# Designing a minibinder against a DUF488 protein

The target is a DUF488 domain-containing protein from Bacillota, possibly just one domain of it.

Target sequence: MEVFTLSAFETSAEAFFTTLRRRHADLVLDVRLRNTNQLCGFTKKKDLEFLVPALTGAAYRHDLQLAPSPGLLDAYRHKDIPWETYRTRYRAEMEEAGAVEHFHKEYGRFHCVCILGTATAKRRSHSEVLAELV

The 88-residue binder starts as: SREELLKRLEKADKEASKIVKYILEAEDWEDPEDHLIYAADKLDEVIQNKNREEKIKILKVALKVLKKSDSEKVKLLAEYVKQVLKNQ

The target's site combines hydrophobic Phe9, Leu39 and Cys40, a polar loop from Arg34 to Asn37, a helix bearing Asp74, Arg77 and His78, and a loop carrying Thr120, Lys122 and Arg123. The binder meets it mainly with its third helix and the preceding loop.

Every structure and every effect on binding here is a computational judgment, not a measurement. Each trial makes replacements in the current lead, initially the starting binder, and is compared with it.

## Trial 1: Positions 18 and 80

Can the Lys18Val, Tyr80Ile variant out-bind the starting design? No, it is predicted to fall far short, with no reliable placement on the target. The binder's Lys18 has no regular partner, but its Tyr80 hydrogen-bonds to the target's Asn37 and rests against Leu39. Isoleucine is shorter and lacks the hydroxyl, a plausible cause, though Lys18Val may contribute.

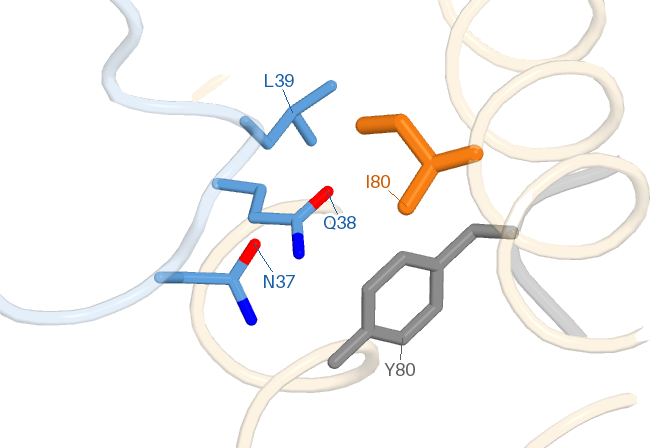
Tyr80Ile beside the target's Asn37 and Leu39, with the old side chain gray, the new one orange and target residues blue. Only one of the repeated predictions is pictured each time, with dashes for its possible hydrogen bonds; the text counts only contacts that most of the models share.

## Trial 2: Positions 34, 35 and 41

After Asp34Tyr, His35Asp and Asp41His, how well does this binder bind? Probably better than before, and it becomes the current lead.

Tyr34 gives up aspartate's salt bridges and lies against the target's Phe9 and Arg77. Asp35 takes over the bridge to Arg77, which histidine only grazed. His41 keeps contact with the target's Arg34 and adds hydrogen bonds to the backbone of Asn35, Thr36 and Asn37. Any of these could drive the gain.

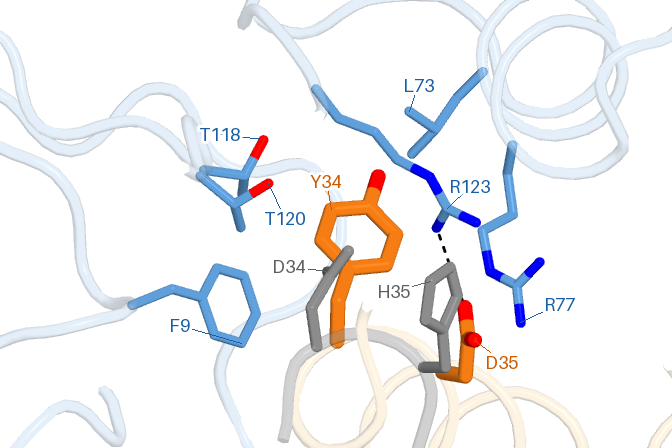
Asp34Tyr and His35Asp near the target's Phe9, Arg77 and Arg123.

## Trial 3: Positions 33, 35 and 80

Do Glu33Val, Asp35Glu and Tyr80Gln make the association less stable? Yes, the modelled association becomes less stable. Glu35 bridges to the target's Arg77 and Arg123, but Val33 loses touch with Phe9, and Gln80 only brushes the Asn37 and Leu39 that tyrosine held. The binder's Asp31 also lets go of Thr120 and Arg123. These losses appear to outweigh the gains.

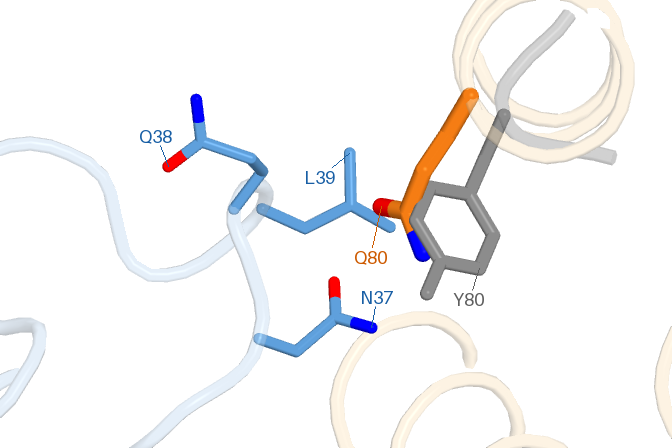
Tyr80Gln beside the target's Asn37, Gln38 and Leu39.

## Trial 4: Positions 31, 36 and 44

How do Asp31Thr, Leu36Met and Asp44Leu change binding? They sharply erode predicted binding, leaving no dependable arrangement. In the current lead, Asp31 engages the target's Thr120 and Arg123, Leu36 meets Leu39, and Asp44 hydrogen-bonds to Asn37. Methionine stays hydrophobic, so the two lost carboxylates are the likelier suspects.

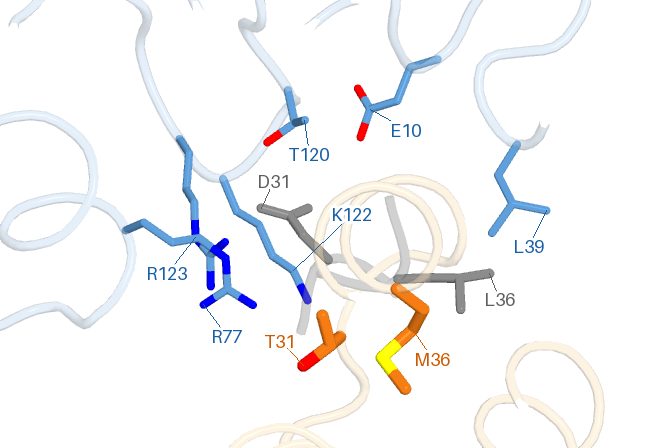
Asp31Thr and Leu36Met laid onto the earlier design's pose, near the target's Leu39, Thr120 and Arg123.

## Trial 5: Positions 22 and 43

Do Tyr22Leu and Leu43Val do anything to binding at all? Yes, they strengthen it in the prediction, and both are carried forward. Leu22 gives up tyrosine's hydrogen bond to the target's Arg77 and its contact with His78, while position 43 has no lasting partner either way. The binder's Ala40 newly touches the target's Leu39, but the contacts don't really explain the improvement.

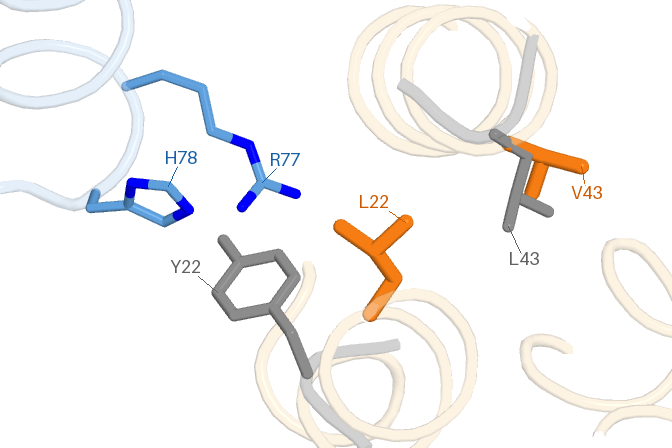
Tyr22Leu and Leu43Val, with the target's Arg77 and His78.

## Trial 6: Positions 31 and 33

Is binding preserved in the Asp31Asn, Glu33Phe variant? No, it is predicted to drop steeply, and the binder's position becomes uncertain. Asparagine could mimic Asp31's hydrogen bond to the target's Thr120, while phenylalanine could in principle stack with Phe9, which Glu33 touches. Both remove negative charge near the target's Lys122 and Arg123, however, which may matter more.

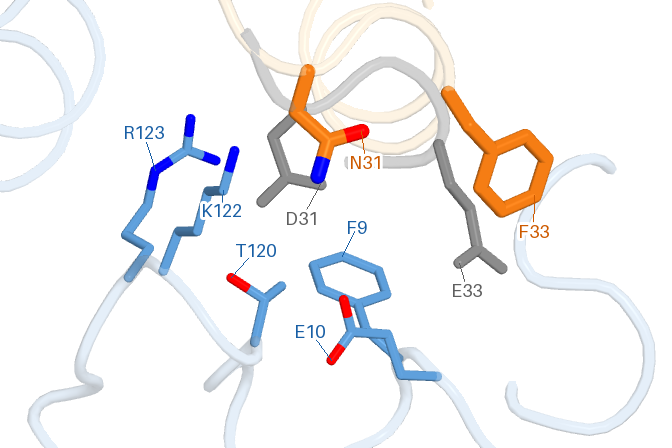
Asp31Asn and Glu33Phe near the target's Phe9, Thr120 and Arg123.

## Trial 7: Positions 35 and 37

Can the Asp35Lys, Ile37Leu variant out-bind the current lead? No, it falls far behind in the prediction, with no convincing complex. Asp35 now pairs with the target's Arg77 and Arg123, so lysine probably turns attraction into repulsion. Leucine also reshapes the side chain that fits against the target's Phe9, Leu39 and Cys40.

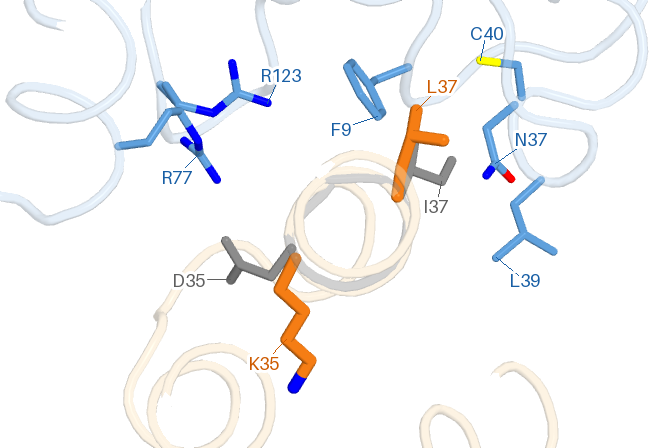
Asp35Lys and Ile37Leu among the target's Phe9, Leu39, Cys40, Arg77 and Arg123.

## Trial 8: Positions 37 and 41

After Ile37Val and His41Arg, how well does this binder bind? Probably far less well, and it cannot be placed with confidence. Valine offers less surface to the target's hydrophobic patch. Arginine replaces a compact ring, hydrogen-bonded to the backbone of the target's Thr36 and Asn37, with a long positive chain beside Arg34. Either could be responsible.

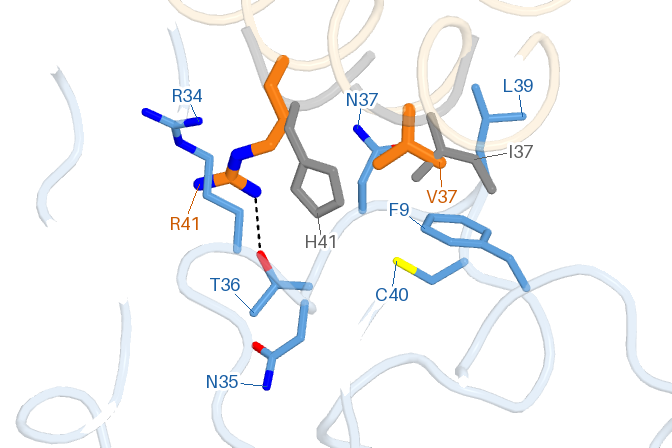
Ile37Val and His41Arg near the target's Phe9, Arg34, Thr36, Asn37 and Leu39.

## Trial 9: Positions 36 and 44

Do Leu36Glu and Asp44Ala make the association less stable? Yes, it is computed to be much less stable, with no settled binding mode. Glutamate puts a charge where leucine met the target's Leu39, and alanine cannot keep Asp44's hydrogen bond to Asn37. Both look like poor chemical matches.

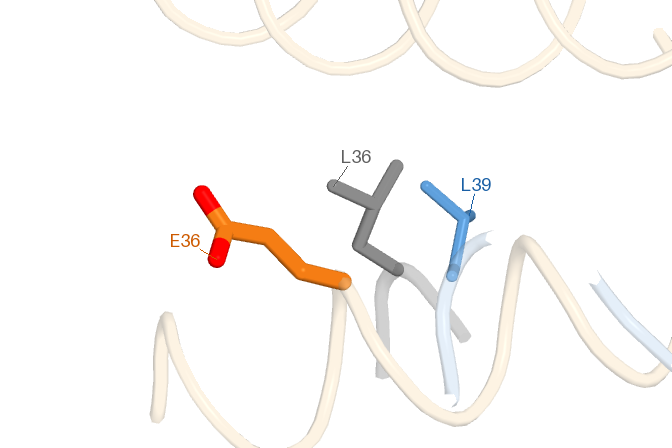
Leu36Glu beside the target's Leu39.

## Trial 10: Positions 31 and 45

How do Asp31Ala and Glu45Gln change binding? They are expected to erode it badly. Ala31 loses the hydrogen bond to the target's Thr120, and Gln45 loses the salt bridge to Arg34. Removing Asp31 should relieve repulsion from the target's Glu10, but that apparently cannot repay contacts lost at both ends of the interface.

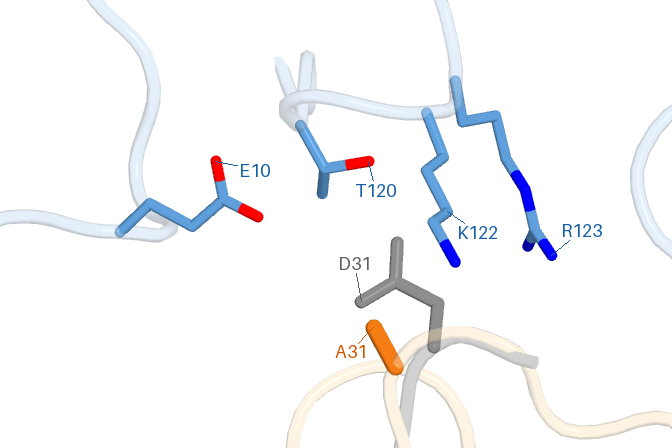
Asp31Ala near the target's Glu10, Thr120, Lys122 and Arg123.

## Trial 11: Positions 34 and 35

Do Tyr34Lys and Asp35Glu do anything to binding at all? Yes, they greatly weaken predicted binding, and no trustworthy fit emerges. Tyr34 nestles among the target's Phe9, Arg77 and Arg123, where lysine would face like charges. Glu35 can reach both arginines, as trial 3 shows, so suspicion falls mainly on the lysine.

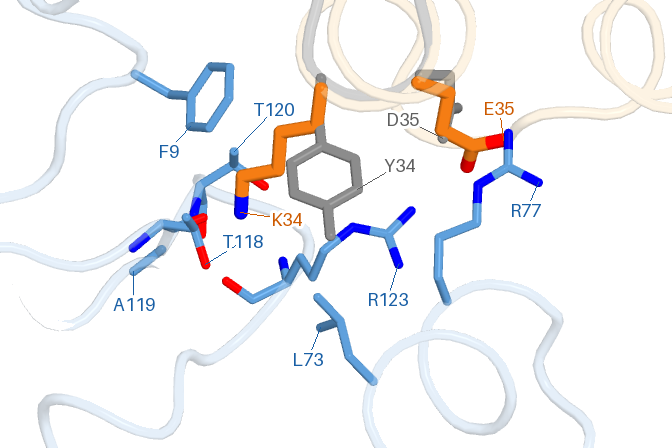
Tyr34Lys and Asp35Glu laid onto the earlier design's pose, near the target's Phe9, Arg77 and Arg123.

## Trial 12: Positions 34 and 37

Is binding preserved in the Tyr34Glu, Ile37Gln variant? No, modelled binding is reduced. Glu34 still touches the target's Phe9 and forms salt bridges with Arg77 and Arg123. Gln37 keeps isoleucine's neighbours, Phe9, Leu39 and Cys40. The cost may lie in losing the aromatic ring or in pressing a polar amide against a hydrophobic patch.

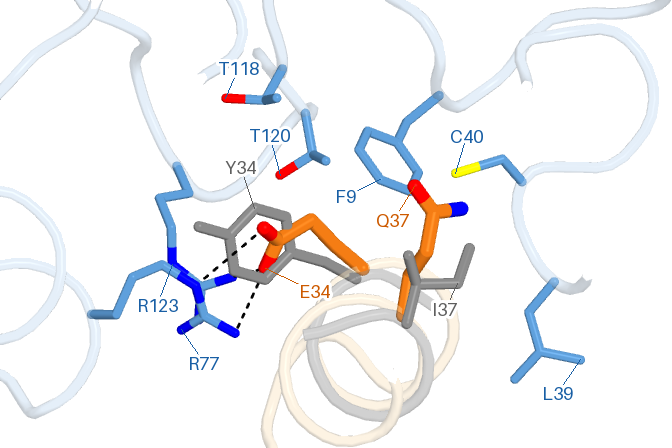
Tyr34Glu and Ile37Gln against the target's Phe9, Leu39, Cys40, Arg77 and Arg123.

## Trial 13: Positions 38, 42 and 45

Can the Tyr38Trp, Lys42Ser, Glu45Tyr variant out-bind the current lead? No, it is predicted to trail by a wide margin. Trp38 leans on the target's Arg34, Leu73 and Arg77 but lacks tyrosine's hydrogen bond to Asp74. Ser42 drops the salt bridge to Asp74, and Tyr45 the one to Arg34. Added bulk seems a poor substitute for these polar pairings.

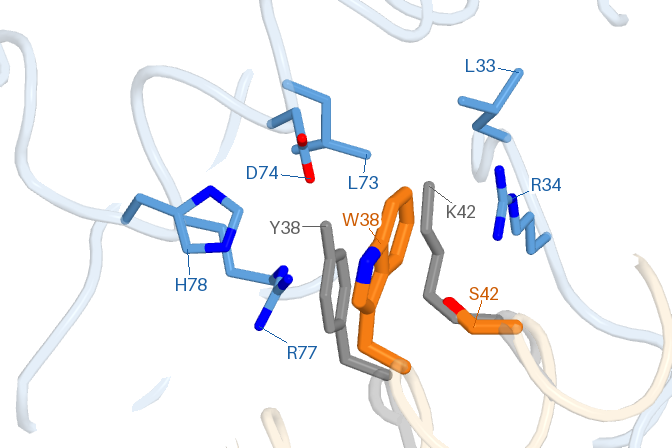
Tyr38Trp and Lys42Ser near the target's Arg34, Leu73, Asp74 and Arg77.

## Trial 14: Positions 33, 37 and 45

After Glu33Leu, Ile37Val and Glu45Arg, how well does this binder bind? Probably much less well, with its docking left unresolved. Glu33 and Ile37 both touch the target's Phe9, and their replacements alter that fit. Arg45 brings positive charge to the target's Arg34, formerly glutamate's partner. Repulsion is plausible, though Ile37Val also features in trial 8's decline.

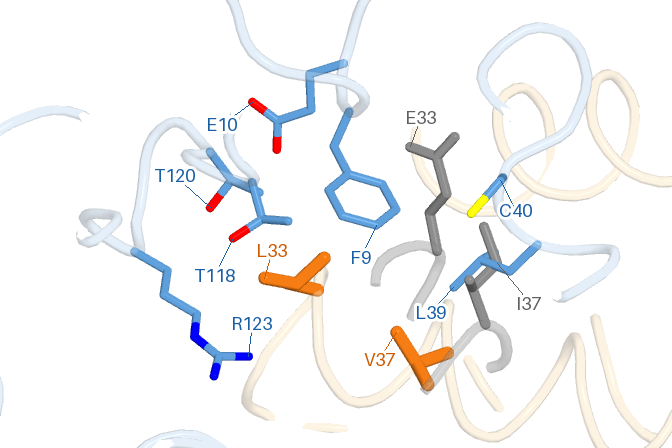
Glu33Leu and Ile37Val near the target's Phe9, Leu39 and Cys40.

## Trial 15: Positions 34 and 45

Do Tyr34His and Glu45Lys make the association less stable? Yes, far less stable by prediction, and no clear bound position is found. Histidine offers a smaller ring to the target's Phe9, Arg77 and Arg123. Lysine again reverses the charge facing the target's Arg34, though the two effects cannot be separated.

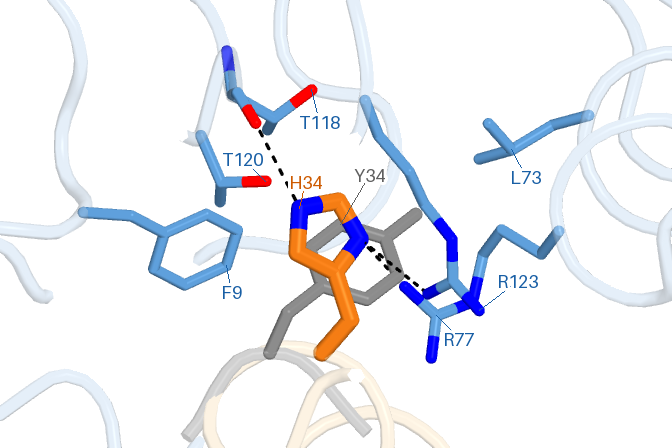
Tyr34His among the target's Phe9, Arg77 and Arg123.

## Trial 16: Positions 35 and 41

How do Asp35Ala and His41Asp change binding? They erode computed binding severely, and the binder shifts on the target. Ala35 loses the bridges to Arg77 and Arg123. Asp41 hydrogen-bonds to the target's Asn37 but misses histidine's backbone bonds. The starting design also has Asp41, so the trouble may be losing those bonds and the bridges together.

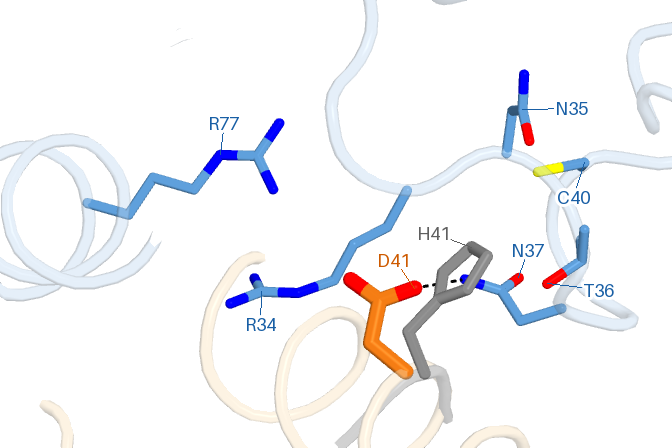
His41Asp beside the target's Arg34, Thr36 and Asn37.

## Trial 17: Positions 26, 61 and 73

Do Ala26Gln, Val61Thr and Lys73Gln do anything to binding at all? Not really, the prediction is about neutral, and the current lead stays. Gln26 reaches the target's Arg77 with a hydrogen bond that alanine cannot make. The binder's positions 61 and 73 have no consistent target partners before or after. The new bond may be worth little, or be offset by the other replacements.

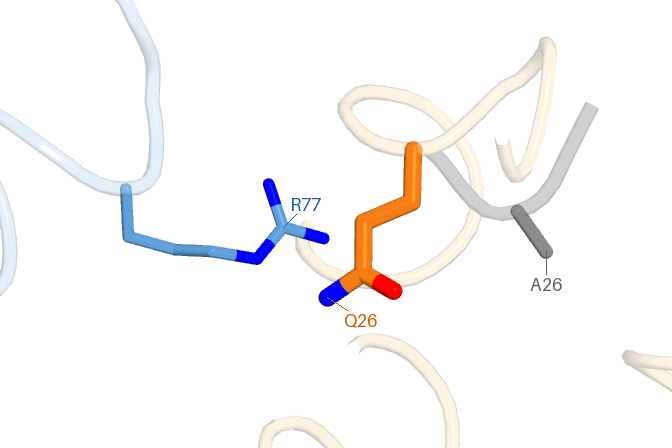
Ala26Gln beside the target's Arg77.

## Trial 18: Positions 24 and 26

Is binding preserved in the Leu24Phe, Ala26Gln variant? It is preserved and improved in the prediction, and both replacements are kept. Gln26 hydrogen-bonds to the target's Arg77 and also touches His78, while the binder's Glu25 and Tyr38 gain hydrogen bonds to His78. Phe24, like leucine, makes no sustained target contact. Given trial 17, it may help indirectly by positioning its neighbours, but neither replacement is tested alone.

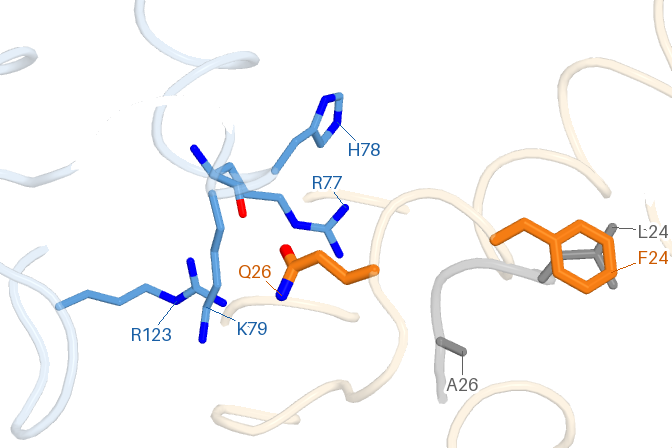
Leu24Phe and Ala26Gln, with the old binder laid onto the new pose, near the target's Arg77 and His78.

## The best design

The trial 18 variant is the best overall, carrying Tyr22Leu, Leu24Phe, Ala26Gln, Asp34Tyr, His35Asp, Asp41His and Leu43Val. Its interface is confidently modelled, and its predicted binding is far better than the starting design's.

Final sequence: SREELLKRLEKADKEASKIVKLIFEQEDWEDPEYDLIYAAHKVDEVIQNKNREEKIKILKVALKVLKKSDSEKVKLLAEYVKQVLKNQ

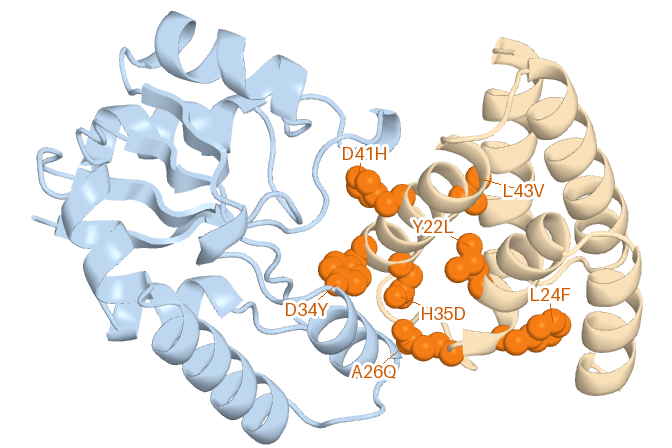
The final complex, with the target pale blue, the binder pale orange and side chains that differ from the start as orange spheres.

## What this target wants

Every trial combines replacements, so preferences at single positions are inferences. The predictions favor acids facing the target's arginines: the binder's Asp31 at Thr120 and Arg123, Asp35 at Arg77 and Arg123, and Glu45 at Arg34. They also favor a hydrophobic centre, with the binder's Leu36 and Ile37 on the patch formed by Phe9, Leu39 and Cys40, and with Glu33 and an aromatic Tyr34 against Phe9.

Around that centre, the favored side chains make polar bonds. The binder's His41, Asp44 and Tyr80 hold the target's Asn37 loop, Tyr38 and Lys42 engage Asp74, and Glu25 and Gln26 reach Arg77 and His78.

The predictions argue against positive charge at binder positions 34, 35, 41 and 45, against neutralizing Asp31 or Asp44, and against polar residues at 36 and 37. Even conservative replacements of Ile37 appear only in much poorer designs, and both variants that replace Tyr80 lose ground.